# Shaping a nanobody against an acyl carrier protein

The target was an acyl carrier protein from Micromonosporaceae: MDEIEQMVRQVCAEALGRDDVGPTDDLVDAGLDSSLTIEVITRLQMQYGVDVLDEFFVEPTVAHLARAIQERSLPSTEG

The starting binder was a nanobody of 124 residues: QVQLQESGGGLVQAGGSLRLSCAASGRISDSFYIGWFRQAPGKEREFVATVNWARGRTVYADFVKGRFTLSRDNAKNMVYLQMNSLKPEDTAVYYCGAADFLYYGGGYRLYDYWGQGTQVTVSS

Modelled complex:
Amino acid sequence: MDEIEQMVRQVCAEALGRDDVGPTDDLVDAGLDSSLTIEVITRLQMQYGVDVLDEFFVEPTVAHLARAIQERSLPSTEG
Amino acid sequence: QVQLQESGGGLVQAGGSLRLSCAASGRISDSFYIGWFRQAPGKEREFVATVNWARGRTVYADFVKGRFTLSRDNAKNMVYLQMNSLKPEDTAVYYCGAADFLYYGGGYRLYDYWGQGTQVTVSS
């Protein structure tokens, strides 16, 4: 589990008011509604400079969002 | 309230192409995502591609990038899925789904609006 995935999990858990969110759990099923999702995406954009709203609508999971951030946040970090 | 109607499915040989259409009616706003999902018999429904209505950005599942292209016609409220280089494993019922970013969460589902599905069958 990398630092980006841990941060995404933490941001989601804080928005949901819970800390039992697993990396493959469906965040919408876990309770992330539209306003909480805006909060999560905005906080991740502030932290990493990447807007992952589109990726949320692909798969609303911690793991998927974290992968999207890893691939887009810093071109040299994947090298 | 949004209604979705798929068309364009059918039987095609492996390596062939099909173009699926989704006609959206009702109030489509800038907060909508409209996309395609598919479900093969005995399997869970899986994401194929979606478009952010306001920005026109498209996102694809890893397995379909390079073979399928999602496009839209804002004037007609149409979304298209051009499917090229089709394989037998692409055989499924393809569903058009829509989500309103501002008003989801009440049903514990991200995509709340669905069409009836259109069958795509790819023979070898």

Residues are numbered sequentially along each chain, without an antibody numbering scheme. The largely helical site included the target's hydrophobic Val28, Ile38, Leu53, Phe56, Phe57 and Val58, alongside polar Ser34 and Thr37 and acidic Asp54. The nanobody met it with all three binding loops, CDR1 to CDR3, and some framework residues. All structures and binding outcomes here were computed rather than measured. Each variant was built from the best design so far and compared with it.

## 1. Ala99 and Leu110

The first variant put glutamate in place of Ala99 and tyrosine in place of Leu110, both in CDR3. The alanine had rested against the target's Phe57, and the leucine against its Val28, Phe56, Phe57 and Pro60. The prediction read as a probable loss in affinity, and both swaps were dropped. No reliable pose emerged. Charge or bulk may have disturbed this hydrophobic patch, but neither swap could be blamed individually.

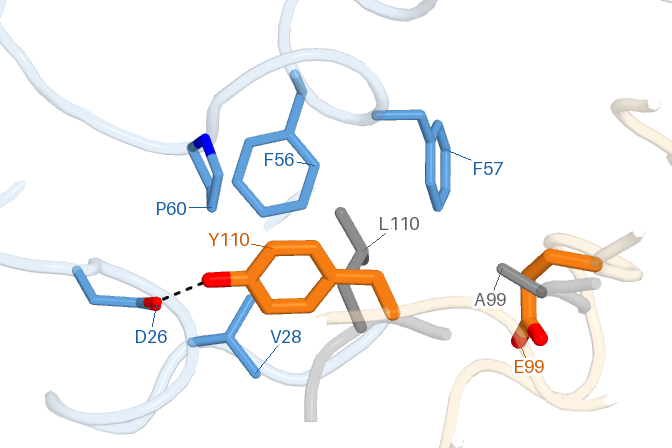
Glu99 and Tyr110 near target Val28, Phe56, Phe57 and Pro60, with old side chains gray, new ones orange and target residues blue. Dashes in these pictures mark polar contacts in a single prediction; the text follows the consensus of the predictions, so the two can differ.

## 2. Tyr108

Glutamate went in place of Tyr108, a CDR3 residue that only grazed the target's Val28 and Asp29. The binder ended up with about the same predicted affinity, so tyrosine stayed. Glu108 still brushed Val28, while binder Tyr104 lost contact with target Phe57. The ring at 108 apparently contributed little.

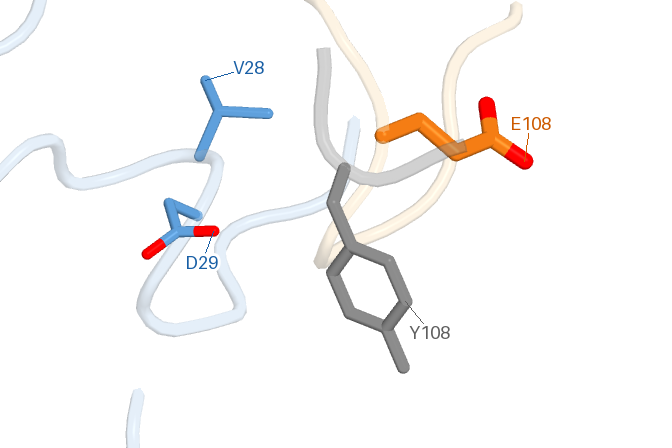
Glutamate in place of Tyr108, with target Val28 and Asp29.

## 3. Phe101

Glutamine was tried in place of Phe101, whose ring reached from CDR3 to the target's Thr37, Ile38, Leu53 and Phe57. The modelled complex seemed just as tightly bound, and the swap was not kept. Gln101 retained only Phe57. Elsewhere, binder Tyr104 settled against target Thr37, and binder Asn52 lost its hydrogen bond to target Asp54. An aromatic ring at 101 appeared dispensable.

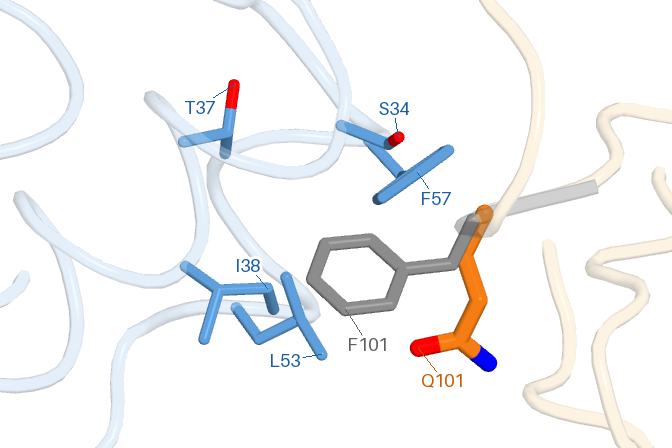
Glutamine in place of Phe101, with target Thr37, Ile38, Leu53 and Phe57.

## 4. Arg55

This variant had serine in place of Arg55, which formed a salt bridge from CDR2 to the target's Asp51. The outcome was a predicted gain in binding, and Ser55 was carried forward. Serine made no lasting target contact, and the salt bridge between binder Asp62 and target Arg67 also disappeared. These losses did not explain the gain, although exposed salt bridges often contribute little because water competes for both charges.

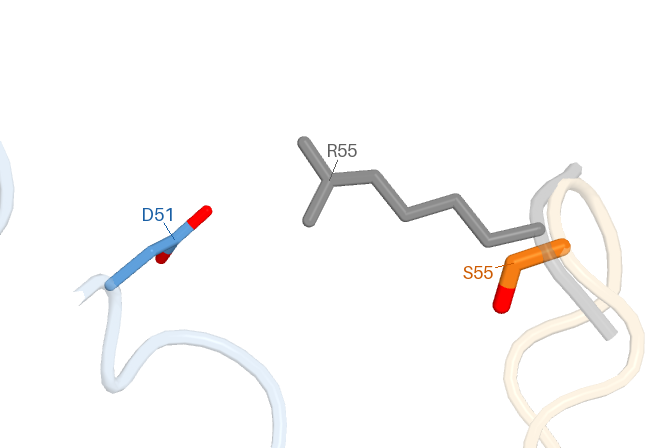
Serine in place of Arg55, with target Asp51.

## 5. Tyr104

Leucine went in place of Tyr104. This CDR3 tyrosine had contacted the target's Val28, Asp33, Ser34, Phe56 and Phe57 and hydrogen-bonded to its Thr37. Computed binding went up, and Leu104 joined the best design so far. It lay against Asp33, Ser34 and Phe57, and its backbone gained a hydrogen bond to Ser34. The smaller nonpolar side chain may have let the loop seat more favorably.

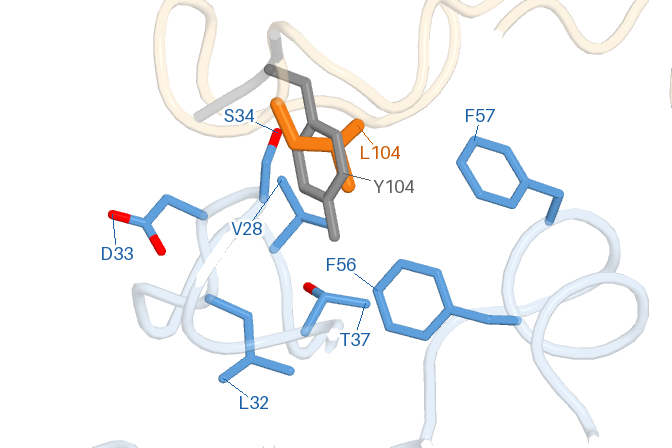
Leucine in place of Tyr104, with target Asp33, Ser34, Thr37 and Phe57.

## 6. Tyr33

In CDR1, valine was put in place of Tyr33, which hydrogen-bonded to the target's Asp54 and pressed against both Asp54 and Phe57. The variant was predicted to bind far worse and was discarded. It could not be placed on the target with confidence. Valine has neither tyrosine's reach nor its hydroxyl, so it probably could not serve the acidic and aromatic partners together.

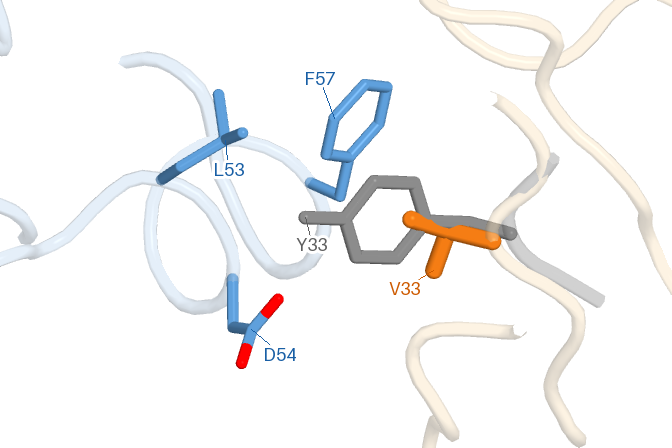
Valine in place of Tyr33, with target Leu53, Asp54 and Phe57.

## 7. Tyr111

Phenylalanine went in place of Tyr111, a CDR3 residue that lay against the target's Phe57 and hydrogen-bonded to its backbone. The prediction pointed to a large loss in affinity, so tyrosine remained. Phe111 lacked the hydrogen bond and only skimmed Phe57. Since the two side chains differ by just a hydroxyl, that group probably held the ring in position.

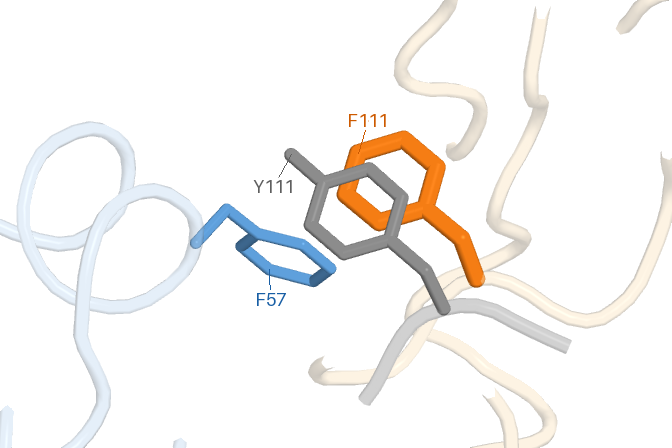
Phenylalanine in place of Tyr111, with target Phe57.

## 8. Leu110

Isoleucine was tried in place of Leu110, which nestled among the target's Val28, Phe56, Phe57 and Pro60. The binder ended up binding far worse in the model, and leucine was retained. Ile110 kept the other partners but missed Phe56, which binder Leu104 picked up, and binder Tyr111 no longer rested on Phe57. Isoleucine branches closer to the backbone, suggesting that shape mattered here beyond hydrophobicity.

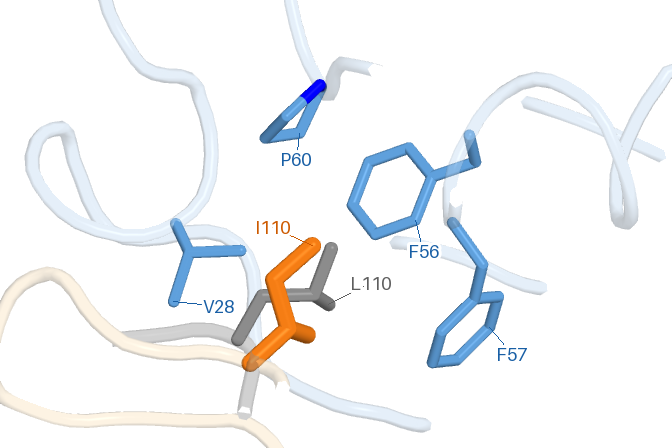
Isoleucine in place of Leu110, with target Val28, Phe56, Phe57 and Pro60.

## 9. Phe101

Next came isoleucine in place of Phe101. By now this residue contacted the target's Ile38, Leu53 and Phe57, with a backbone hydrogen bond to its Ser34. The predicted complex seemed about as tightly bound, and the swap was set aside. Ile101 preserved all these interactions, again suggesting that the position did not require a ring.

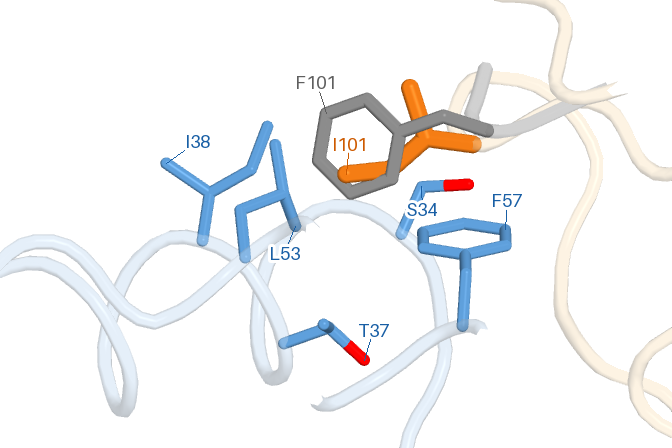
Isoleucine in place of Phe101, with target Ser34, Ile38, Leu53 and Phe57.

## 10. Leu104 and Arg109

This variant combined histidine in place of Leu104 with phenylalanine in place of Arg109, also in CDR3. The leucine had touched the target's Asp33, Ser34 and Phe57, whereas the arginine merely brushed its Val28. The outcome was a large predicted loss of binding, and neither swap survived. Modelling gave no dependable pose. A polar ring may have suited 104 poorly, but the change at 109 could also have been responsible.

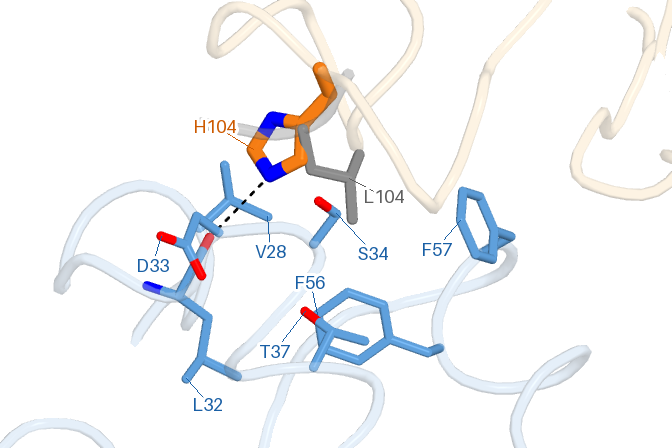
Histidine in place of Leu104, with target Asp33, Ser34 and Phe57.

## 11. Phe101 and Arg109

Tyrosine went in place of Phe101, which adjoined the target's Ile38, Leu53 and Phe57, and leucine in place of Arg109, at the fringe of target Val28. Computed binding fell sharply, and both swaps were rejected. The pose was again uncertain. The added hydroxyl may have crowded a nonpolar space, although this variant and the previous one shared another possible cause, a hydrophobic replacement for Arg109.

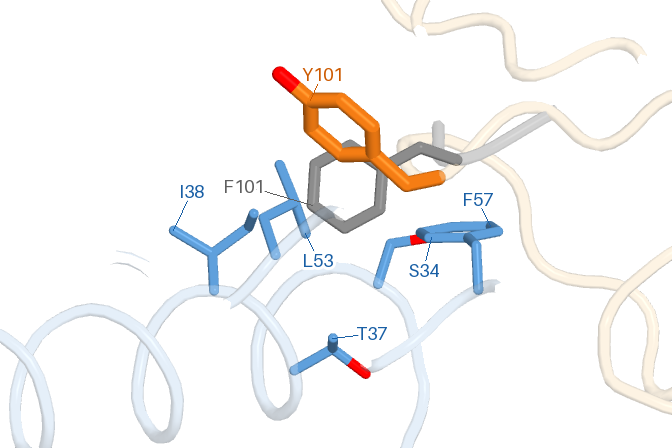
Tyrosine in place of Phe101, with target Ile38, Leu53 and Phe57.

## 12. Phe101

Leucine was then put in place of Phe101, facing the same target residues, Ile38, Leu53 and Phe57. The variant was predicted to bind better and became the best design so far. Leu101 kept those contacts and the backbone hydrogen bond to target Ser34, while binder Leu104 lost touch with Phe57. Isoleucine had made the same contacts without a gain, so leucine's advantage may have lain in finer details of shape.

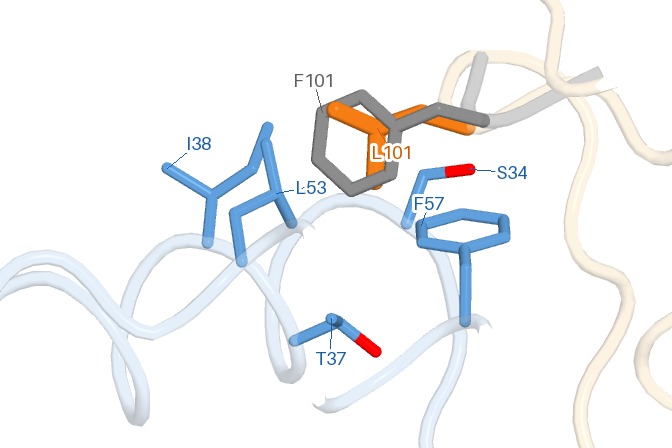
Leucine in place of Phe101, with target Ser34, Ile38, Leu53 and Phe57.

## 13. Leu102

Serine went in place of Leu102, a CDR3 residue that hydrogen-bonded through its backbone to the target's Ser34. The model indicated a probable loss in affinity, so leucine stayed. Ser102 kept the bond, but the intermittent salt bridge between binder Asp62 and target Arg67 was lost. The local contacts offered no explanation; leucine may have helped support the loop.

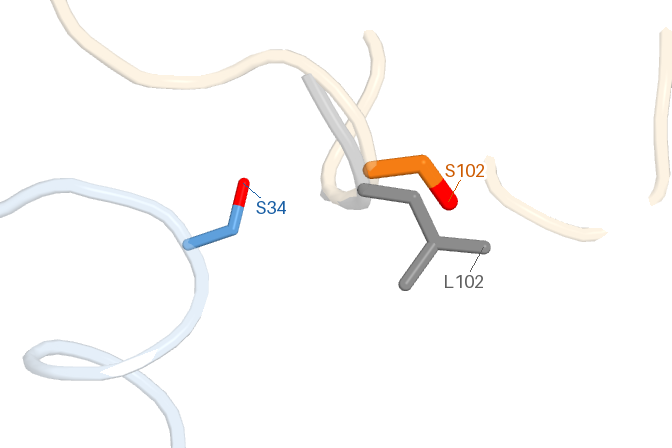
Serine in place of Leu102, with target Ser34.

## 14. Tyr103 and Tyr108

Two CDR3 swaps came together, arginine in place of Tyr103 and serine in place of Tyr108. Tyr103 had made a backbone hydrogen bond to the target's Ser34, and Tyr108 had lightly touched its Val28 and Asp29. The binder ended up with better predicted binding, and both swaps were carried forward. Arg103 kept its bond, Ser108 formed a backbone-to-backbone hydrogen bond with Asp29, and binder Leu101 reached target Thr37. Closer backbone pairing or added positive charge near an acidic target may have helped, but neither swap was tested alone.

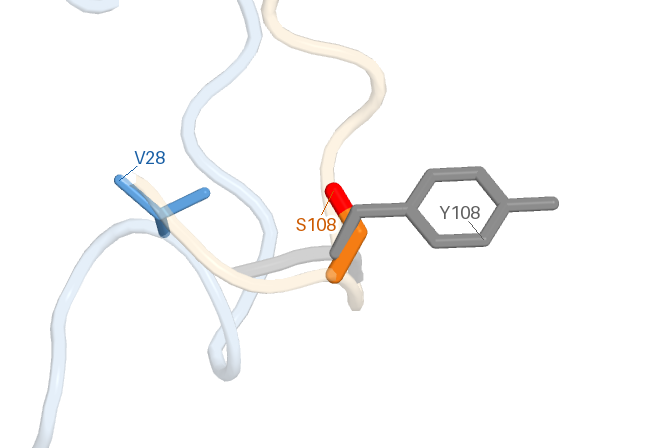
Serine in place of Tyr108, with target Val28.

## 15. Arg109

Lysine was tried in place of Arg109, which had only marginal contact with the target's Val28. The modelled complex seemed just as tightly bound, and arginine was retained. Lys109 touched Val28 equally lightly. Either long, positively charged side chain apparently suited this edge of the interface.

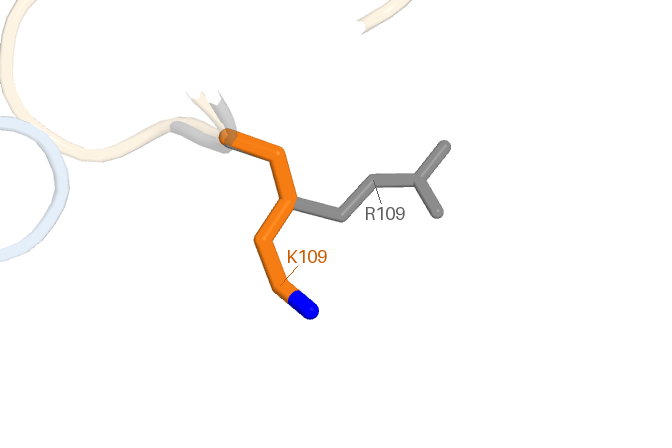
Lysine in place of Arg109, with no target residue close enough to be drawn.

## 16. Ala99

Arginine went in place of Ala99, whose methyl group met the target's Phe57. The outcome was a large loss of predicted binding, so alanine remained. Arg99 still touched Phe57, but binder residues 103 and 104 lost backbone hydrogen bonds to target Ser34. Binder Leu101 also left target Thr37, while Leu104 gained contact with target Val28. The long side chain probably displaced the loop, consistent with the earlier loss involving glutamate here.

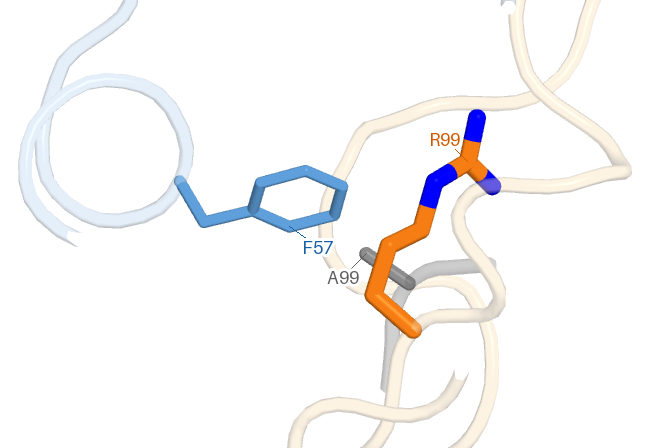
Arginine in place of Ala99, with target Phe57.

## 17. Ser108

This variant had threonine in place of Ser108, whose backbone hydrogen-bonded to that of the target's Asp29. Computed binding was essentially flat, and serine stayed. Thr108 lost the bond and only grazed Asp29. That bond therefore seemed unlikely to account by itself for the gain in variant 14.

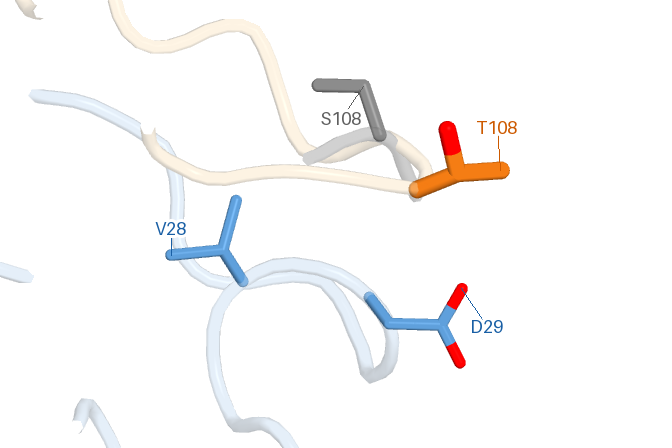
Threonine in place of Ser108, with target Val28 and Asp29.

## 18. Gly107

Tyrosine was put in place of Gly107, a CDR3 residue joined to the target's Val28 by a backbone-to-backbone hydrogen bond. The variant was predicted to bind worse, and glycine was kept. Tyr107 lost the bond and made only slight contact with Val28. Having no side chain, glycine probably allowed a turn or close approach that tyrosine could not.

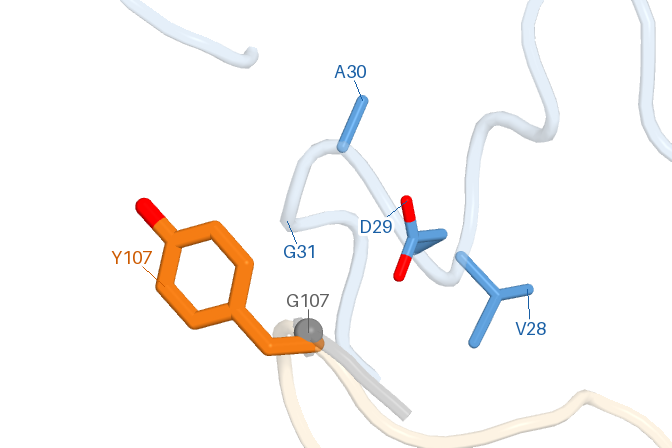
Tyrosine in place of Gly107, with target Val28, Asp29, Ala30 and Gly31.

## The resulting design

The best design overall was variant 14: QVQLQESGGGLVQAGGSLRLSCAASGRISDSFYIGWFRQAPGKEREFVATVNWASGRTVYADFVKGRFTLSRDNAKNMVYLQMNSLKPEDTAVYYCGAADLLRLGGGSRLYDYWGQGTQVTVSS

It differed from the start by Ser55, Leu101, Arg103, Leu104 and Ser108. Its modelled interface was confident, and it was predicted to bind far better than the starting nanobody.

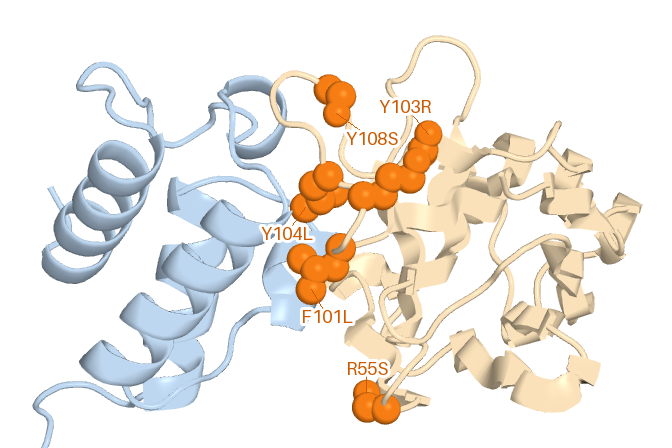
The final complex, with the target pale blue, the binder pale orange and the side chains that differ from the start as orange spheres.

## What this target wants from a binder

The predictions favored a close fit around the target's Phe57. On the binder, this meant a small alanine at 99, leucine at 110, and tyrosines at 33 and 111 to hydrogen-bond with the target's Asp54 and Phe57 backbone, respectively. Binder Asn52 and Arg57 also engaged Asp54, and Phe47 and Val59 covered target Val58, though these positions were never varied.

Along CDR3, the predictions favored leucine over the original aromatic residues at 101 and 104, with the backbone of 101 to 104 bonded to target Ser34. Leucine was also preferred at 102, and glycine at 107 beside target Val28. Arg103 and Ser108 were favored as a pair, although 108 tolerated several side chains, and 109 accepted arginine or lysine.

The predictions argued against long charged residues at 99, valine at 33, isoleucine at 110, bulk at 107 and removal of the Tyr111 hydroxyl. Hydrophobic residues at 109 remained suspect, having appeared only in paired swaps. More contacts were not necessarily better: serine at 55 gave up a salt bridge and still improved predicted binding.